The surface this binder covers is a stretch of strands and adjoining loops, with both oily and charged side chains, on immunity protein 53 of a polymorphic toxin system (the sequence may be one domain of it). The binder, an 87-residue miniprotein, pairs its first strand with the target's backbone and adds contacts from two more strands and a helix.

The target: MLTNKPLRGYWCECWTEDLSDGMQWPALRASFDAYSAPQADRWVAVTLRTISPALDPDASDQAWAWLYQGRITTRQALMRAEPCAVTVAQDQTRITWTIRPVLFLPLAHRQGPELPPCTQEFKPGTPHASD

The starting binder: QVVLDIEEKERVVIRYDFGLSGGNYLRAAVIFTLTKDSDSDGVTLKAEERVLSSSSSSSSSDEERRAILREIFREALERFMEYLRSR

Computed backbone of the complex, before any changes:
């Protein structure tokens, strides 16, 4: 029984929350399957750097504090199999990245009555990025 | 058998690619978190279901989508329980 063995890794998510209404649900913006602690914290670092040009000074300071200091602590916690979260807030928006140590079970695939071949291509992340 | 030696905290992710009629699709994940309280006899199972992506077809069948998500959850739970028994 060595085929299709579960794999240890990290389930990563990025959520946004609009605080202006007070009743908004957080929205899942992206997810990522990581198979090492460095891969997981790198995903957060890359996505954080991607938004950094749009951050105001206070949010930018939060981002860089994590990039330089918090990332090291995050890596160490992940190596101890501890979940981690990174949060940046600007104006009425809060962005949260979560990294949770997990075991990935083999991919479950199920088809309905009919599935055209072009719809079977899998791509990670959100299905549409509109800003 | 060997499954009874559960870690204090165990978290498992099962991904699903579900093809629908008319060329539609649903990609989902179910995350199970099993927490064993070292101070008591309790075991807590938490389940989270995520819709990762789906076709944007305008189906007015919210009920059908909910039924599919329930079936995904049921199957994911069976797979999780099978994993627990086999470890």
């Amino acid at each position: 029984m060595l085929t299709n063995k579960p794999l240890r890794g990290y389930w990563c998510e990025c959520w946004t929350e609009d605080l202006s209404d007070g009743m908004q649900w957080p929205a899942l913006r992206a997810s990522f399957d990581a198979y090492s602690a460095p891969q997981a914290d790198r995903w957060v670092a890359v996505t954080l750097r991607t938004i950094s040009p749009a951050l105001d000074p206070d949010a930018s300071d939060q981002a860089w504090a994590w990039l330089y200091q918090g990332r090291i602590t995050t890596r160490q916690a992940l190596m101890r199999a501890e979940p981690c979260a990174v949060t940046v807030a600007q104006d009425q928006t809060r962005i949260t990245w979560t990294i949770r140590p997990v075991l990935f079970l083999p991919l479950a695939h199920r088809q309905g009555p009919e599935l055209p071949p072009c719809t079977q291509e899998f791509k990670p992340g959100t299905p549409h990025a509109s800003d | 058998q060997v499954v009874l030696d559960i870690e204090e905290k165990e978290r498992v992710v099962i991904r699903y690619d579900f093809g629908l009629s008319g060329g539609n699709y649903l990609r989902a994940a179910v995350i199970f978190t099993l927490t064993k309280d070292s101070d008591s006899d309790g075991v807590t199972l938490k389940a989270e279901e995520r819709v990762l992506s789906s076709s944007s077809s305008s189906s007015s069948s919210d009920e059908e989508r909910r039924a599919i998500l329930r079936e995904i959850f049921r199957e994911a739970l069976e797979r999780f329980m099978e994993y627990l028994r086999s470890r």

All structures and outcomes here are computed, not measured, and real binding may differ. Each mutant carries edits to the binder and is compared with the reference, the best design so far.

What does I14V+I31T do to the binder's affinity for the target? Lowers it sharply, in the prediction. In the reference, I14 on the first strand rests against target L105, and I31 on the second against target W11. The mutant cannot be placed reliably on the target. Both edits remove hydrophobic bulk, a plausible cause, but neither can be singled out.

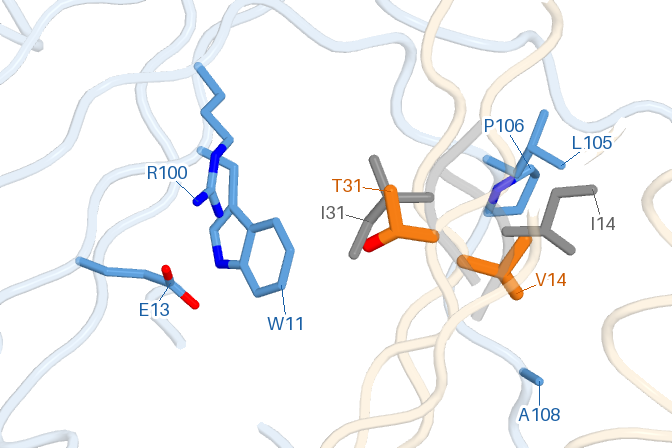
I14V+I31T near target W11 and L105, with old side chains in gray, new ones in orange and target residues in blue. Here and below, any dashes link polar atoms that lie close in one sampled model; the text follows the consensus of the predictions, so the two can differ.

What's the likely effect of F80V? Likely no real change in binding. F80, on the helix, has no lasting contact with the target, and valine only grazes target L105 as the binder shifts. The ring seems dispensable for the interface, but the reference keeps it.

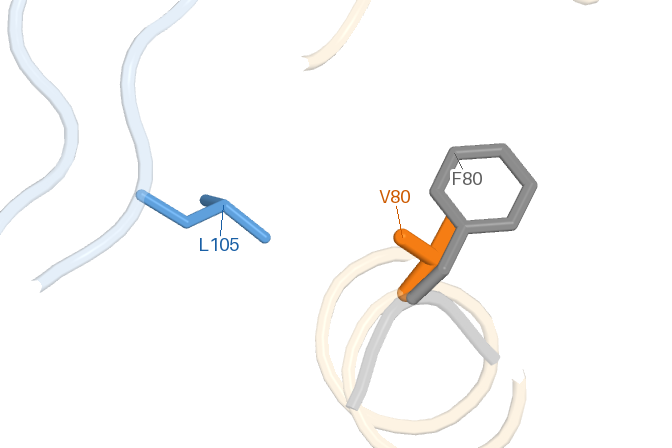
F80V beside target L105, with the old binder laid onto the new pose.

Would I31S+R79K tighten or loosen the grip on the target? Loosen it greatly, the model predicts. I31 lies against target W11, while R79 on the helix hydrogen-bonds to the backbone of target P106. No dependable pose emerges for the mutant. A small polar residue at 31 again accompanies a large loss, which casts suspicion on it without clearing the lysine.

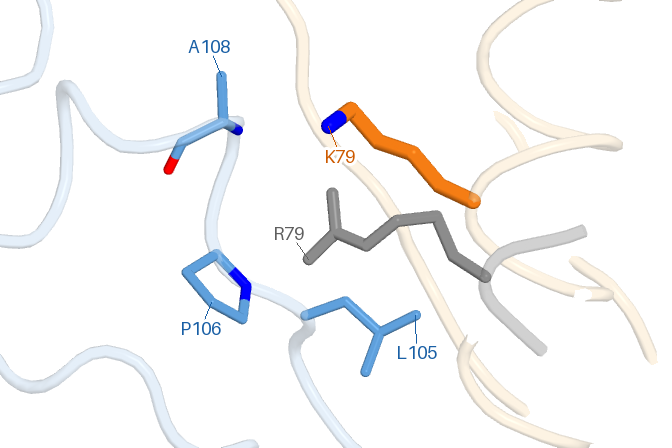
R79K near target L105, P106 and A108.

Can the V12L+D17S mutant out-bind the reference? No, it is predicted to fall short. On the first strand, leucine keeps valine's contacts with target L103 and L105. Aspartate only brushes target L107 and R110, whereas serine forms backbone hydrogen bonds with target A108 and R110. However, the binder shifts and its Y83 leaves target L105, which may outweigh the added strand pairing.

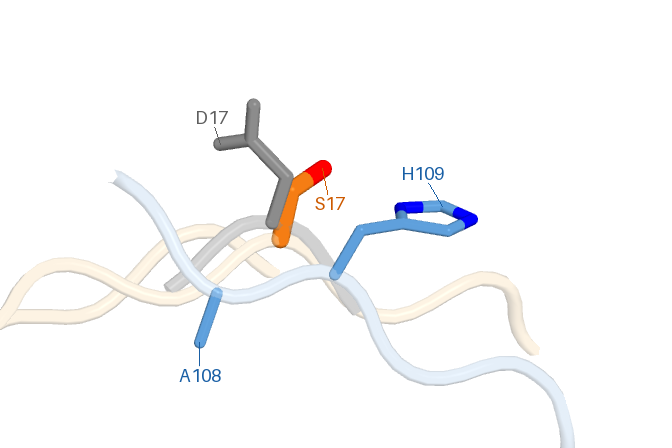
D17S near target A108 and H109, with the old binder laid onto the new pose.

What does V13L+Y16F do to predicted affinity? Raises it. Like valine, leucine sits against target W11, V102 and F104, with backbone bonds to target L103 and L105. Phenylalanine keeps tyrosine's contact with target A108. As the pose adjusts, binder R79 trades its bond to target P106 for contact with A108, while binder R15 and A29 lose packing against target D33 and W11, respectively. A larger aliphatic residue or a less polar ring may fit this oily surface better, though the contacts do not say which. This mutant becomes the reference.

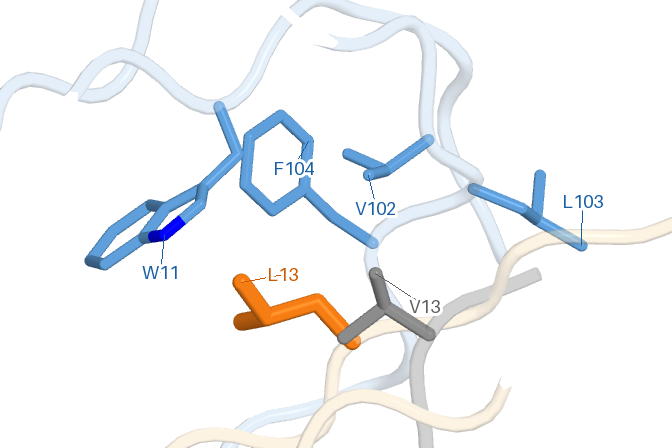
V13L among target W11, V102, L103 and F104.

What's the likely effect of A29S+R50F? Likely a large loss in binding. A29, on the second strand, only skims target W11. R50, on the third, forms a salt bridge with target E13 and lies along target W15 and L28, close to the like-charged target R100. The mutant finds no convincing pose. Phenylalanine cannot pair with glutamate, which may be the trouble, although the serine could contribute.

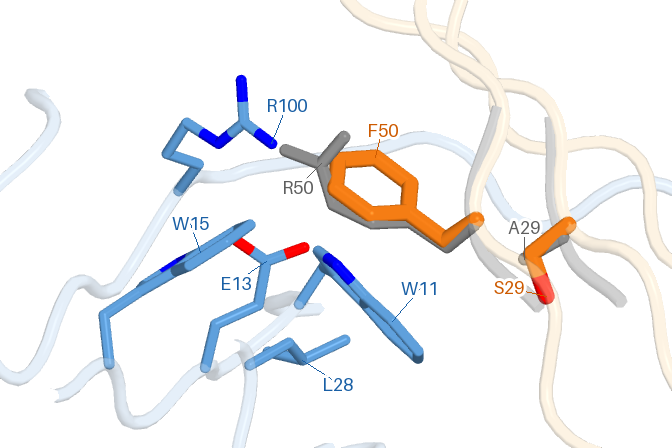
A29S+R50F near target W11, E13, W15, L28 and R100, with the mutant laid onto the earlier design's pose.

Would R50N tighten or loosen the grip? Neither, likely. Asparagine replaces the salt bridge to target E13 with a hydrogen bond. It gives up contact with target W15 and L28 but also removes the positive charge near target R100, and binder A29 settles back against target W11. A neutral partner for E13 appears to suffice, though the reference retains arginine.

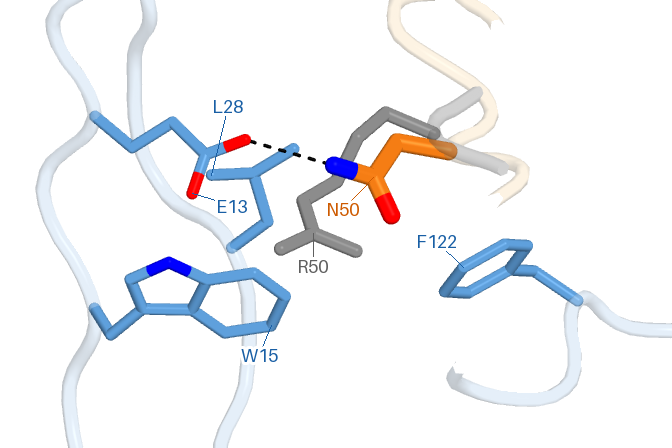
R50N near target E13, W15 and L28, with the old binder laid onto the new pose.

Can R50A out-bind the reference? No, it is expected to bind more weakly. Alanine loses arginine's contacts apart from a faint touch on target L28. Binder A29 returns to target W11, just as with asparagine, so the telling difference is probably that target E13 now lacks its polar partner.

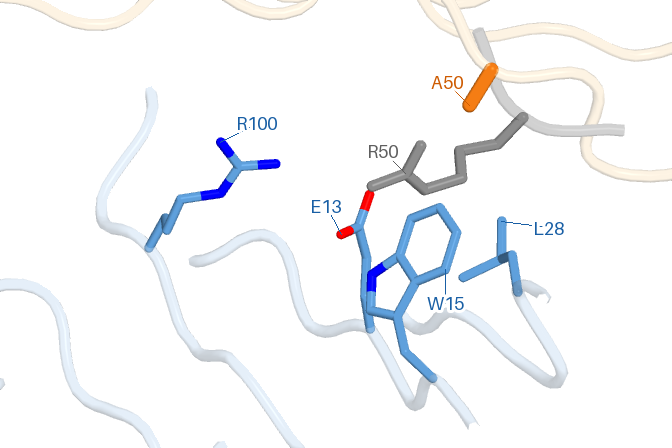
R50A near target E13, W15, L28 and R100.

What does R11Y do to affinity? Nothing meaningful; predicted affinity holds steady. On the first strand, R11 leans on target R100 and V102, despite sharing R100's charge, and hydrogen-bonds to the backbone of target P101. Tyrosine lies against all three and keeps the backbone pairing with target L103. Relief from repulsion may be offset by losing the P101 bond and binder V12's contact with target L103. The reference stays.

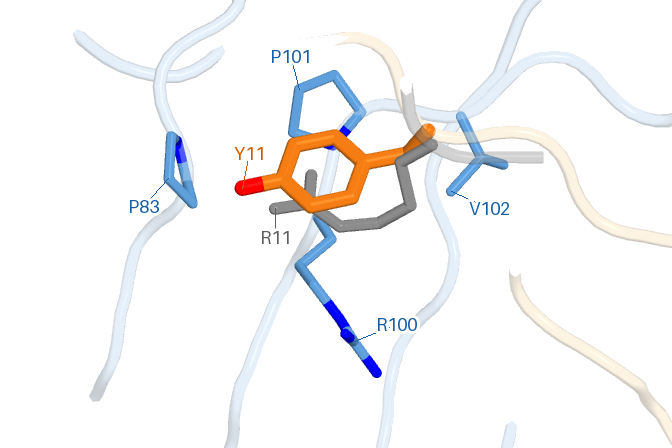
R11Y near target P83, R100, P101 and V102.

What's the likely effect of R11W+G42E? Likely a gain in binding. Tryptophan makes the same trade as tyrosine, including the loss of binder V12's contact with target L103, but also reaches target P83. Position 42, in a loop, makes no steady contact as either glycine or glutamate. The broader ring is the more plausible cause, although it is not tested alone. Both edits enter the reference.

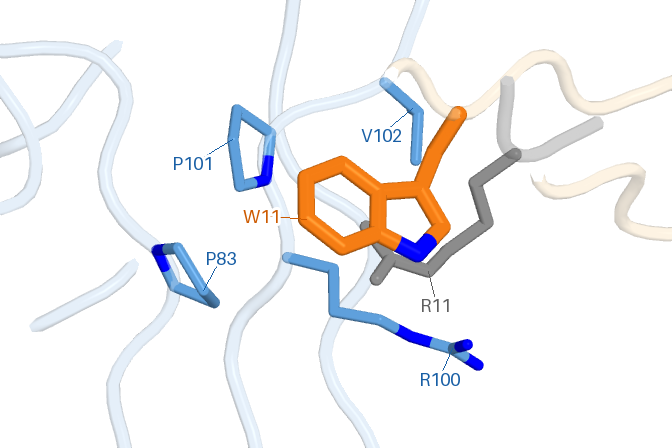
R11W near target P83, R100, P101 and V102.

Would I14L+R79Y tighten or loosen the grip? Loosen it, by the prediction. Leucine touches target L105 as isoleucine does, and tyrosine extends arginine's contact with target A108 to L105 and R110. These added contacts do not explain the loss. The pose moves, and leucine generally suits a strand less well than isoleucine, but either edit could be responsible.

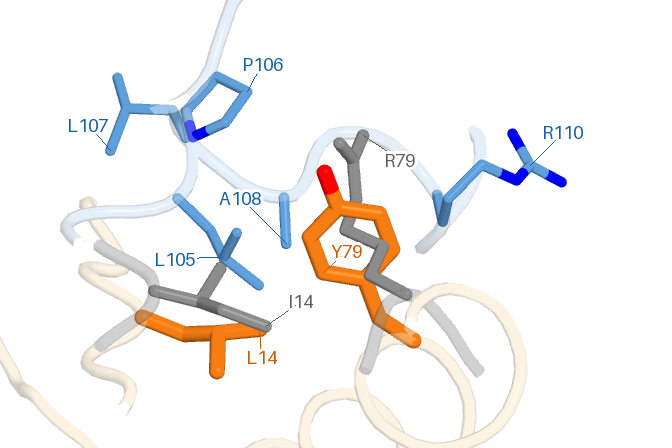
I14L+R79Y near target L105, A108 and R110.

Can I31V+R66Y out-bind the reference? No, it is predicted to trail. Isoleucine rests on target W11, whereas the shorter valine only grazes target W11 and R100. Position 66, on the helix, has no lasting target contact before or after. Reduced reach at 31 is the likelier explanation and fits the threonine and serine mutants, though all three carry a second edit.

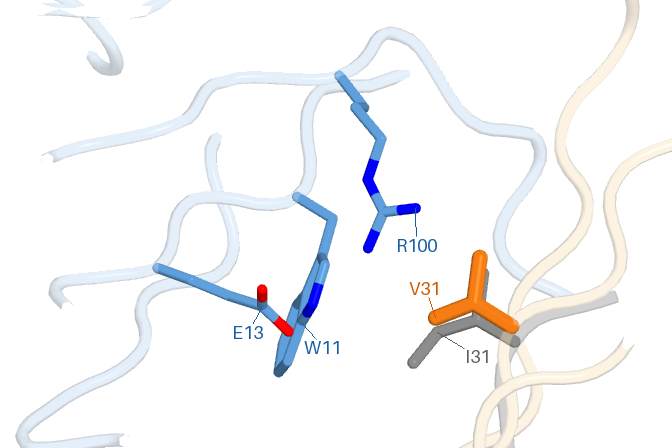
I31V near target W11, E13 and R100.

What does G19D do to affinity? Raises it, according to the model. Near the end of the first strand, aspartate keeps glycine's backbone bonds to target R110 and G112 and adds a hydrogen bond to target H109. That bond may account for the gain, perhaps helped by a less flexible backbone. G19D is carried into the reference.

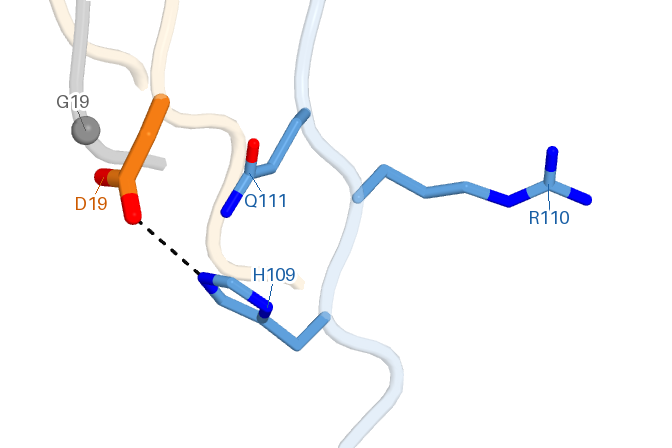
G19D beside target H109, R110 and Q111.

What's the likely effect of L13F+L20K? Likely a steep drop in binding. Phenylalanine retains leucine's contacts with target W11, V102 and F104, along with its backbone bonds. At the strand's end, L20 skims target G112 and P113, while lysine lies along target P113, E114 and L115. The pose shifts, and binder R50 leaves target L28. The ring may be too bulky at 13, but the contacts alone do not account for so large a loss.

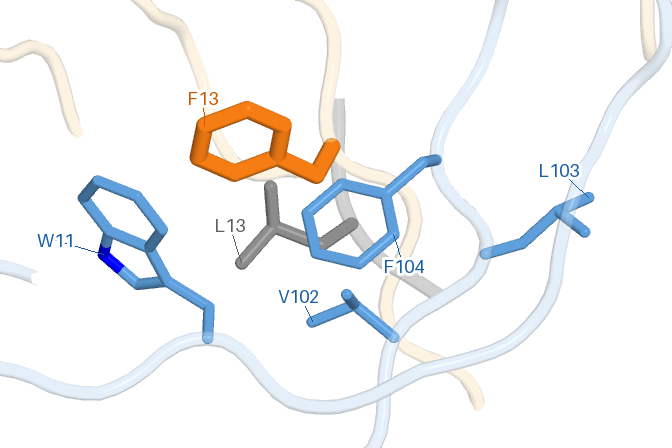
L13F among target W11, V102, L103 and F104.

Would V12A+R50Y tighten or loosen the grip? A marked loosening is predicted. Alanine still touches target L105, as valine does, but tyrosine loses the salt bridge and only brushes target E13, W15 and R100. In the shifted pose, binder F80 and Y83 meet target L105 and P6, respectively, while binder A29 leaves target W11. Losing the E13 pairing fits the other results at 50, though V12A may share the cost.

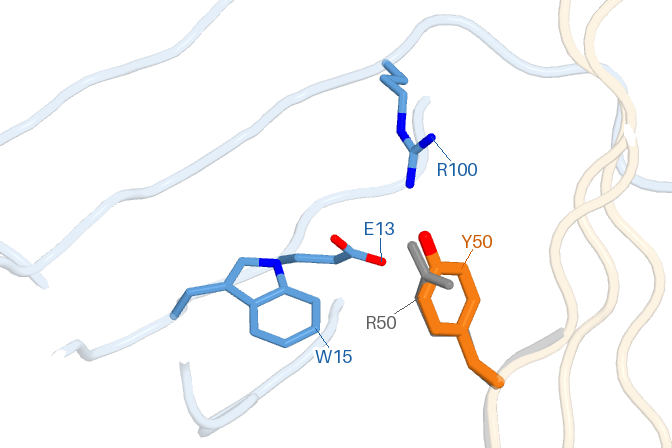
R50Y near target E13, W15 and R100, with the old binder laid onto the new pose.

Can E48Y out-bind the reference? No, it falls far short in the prediction. E48, on the third strand, forms a salt bridge with target R100, and tyrosine finds no stable contact in its place. The binder moves, and its own W11 loses target P83 and P101. The salt bridge thus appears to anchor this end of the interface.

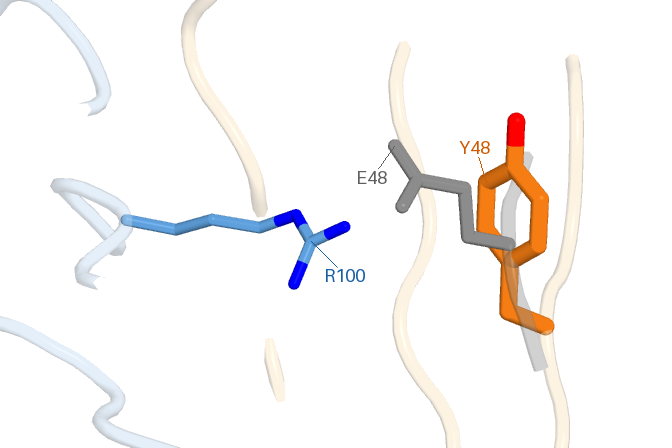
E48Y near target R100.

What does R15K+F18V do to predicted affinity? Raises it. Both edits lie on the first strand. Lysine keeps arginine's salt bridge to target D33 and its backbone bond to target A108, and now also nestles against D33. Valine touches target R110 as phenylalanine does, and binder F16 gains contact with R110 too. The smaller side chains may let the strand seat more closely, but the credit cannot be divided. This mutant becomes the reference.

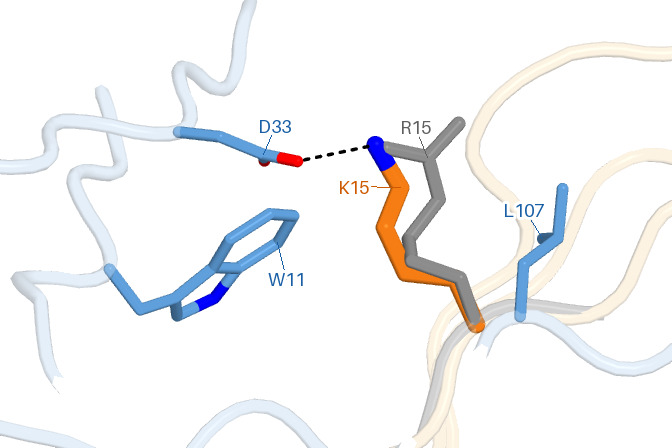
R15K near target W11, D33 and L107.

That mutant is the best design overall, with a confidently modelled interface and far stronger predicted binding than the start. It carries R11W, V13L, R15K, Y16F, F18V, G19D and G42E.

Its sequence: QVVLDIEEKEWVLIKFDVDLSGGNYLRAAVIFTLTKDSDSDEVTLKAEERVLSSSSSSSSSDEERRAILREIFREALERFMEYLRSR

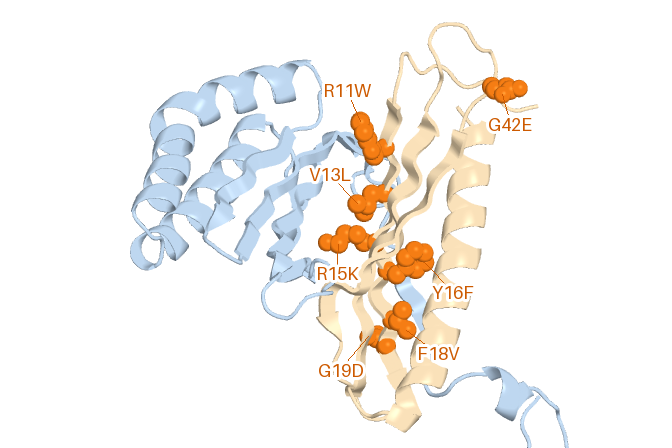
The final complex, with the target in pale blue, the binder in pale orange and side chains that differ from the start as orange spheres.

On this target, the predictions favor a binder strand whose backbone pairs with target L103, L105, A108, R110 and G112. Along it, they favor tryptophan at binder position 11 to span target P83 and R100 through V102, leucine at 13 against target W11, V102 and F104, and valine at 12 and isoleucine at 14 against target L105. Lysine at 15 meets target D33, while phenylalanine at 16 and valine at 18 meet target R110. Aspartate is preferred to glycine at 19, although its bond to target H109 is not evident in the final model.

Beyond that strand, the predictions favor glutamate at binder position 48 for target R100, and arginine or asparagine at 50 as a polar partner for target E13. They argue against tyrosine at 48 and alanine at 50. Less certainly, because these edits come in pairs, they also discourage aromatic rings at 13 or 50 and anything smaller than isoleucine at 31.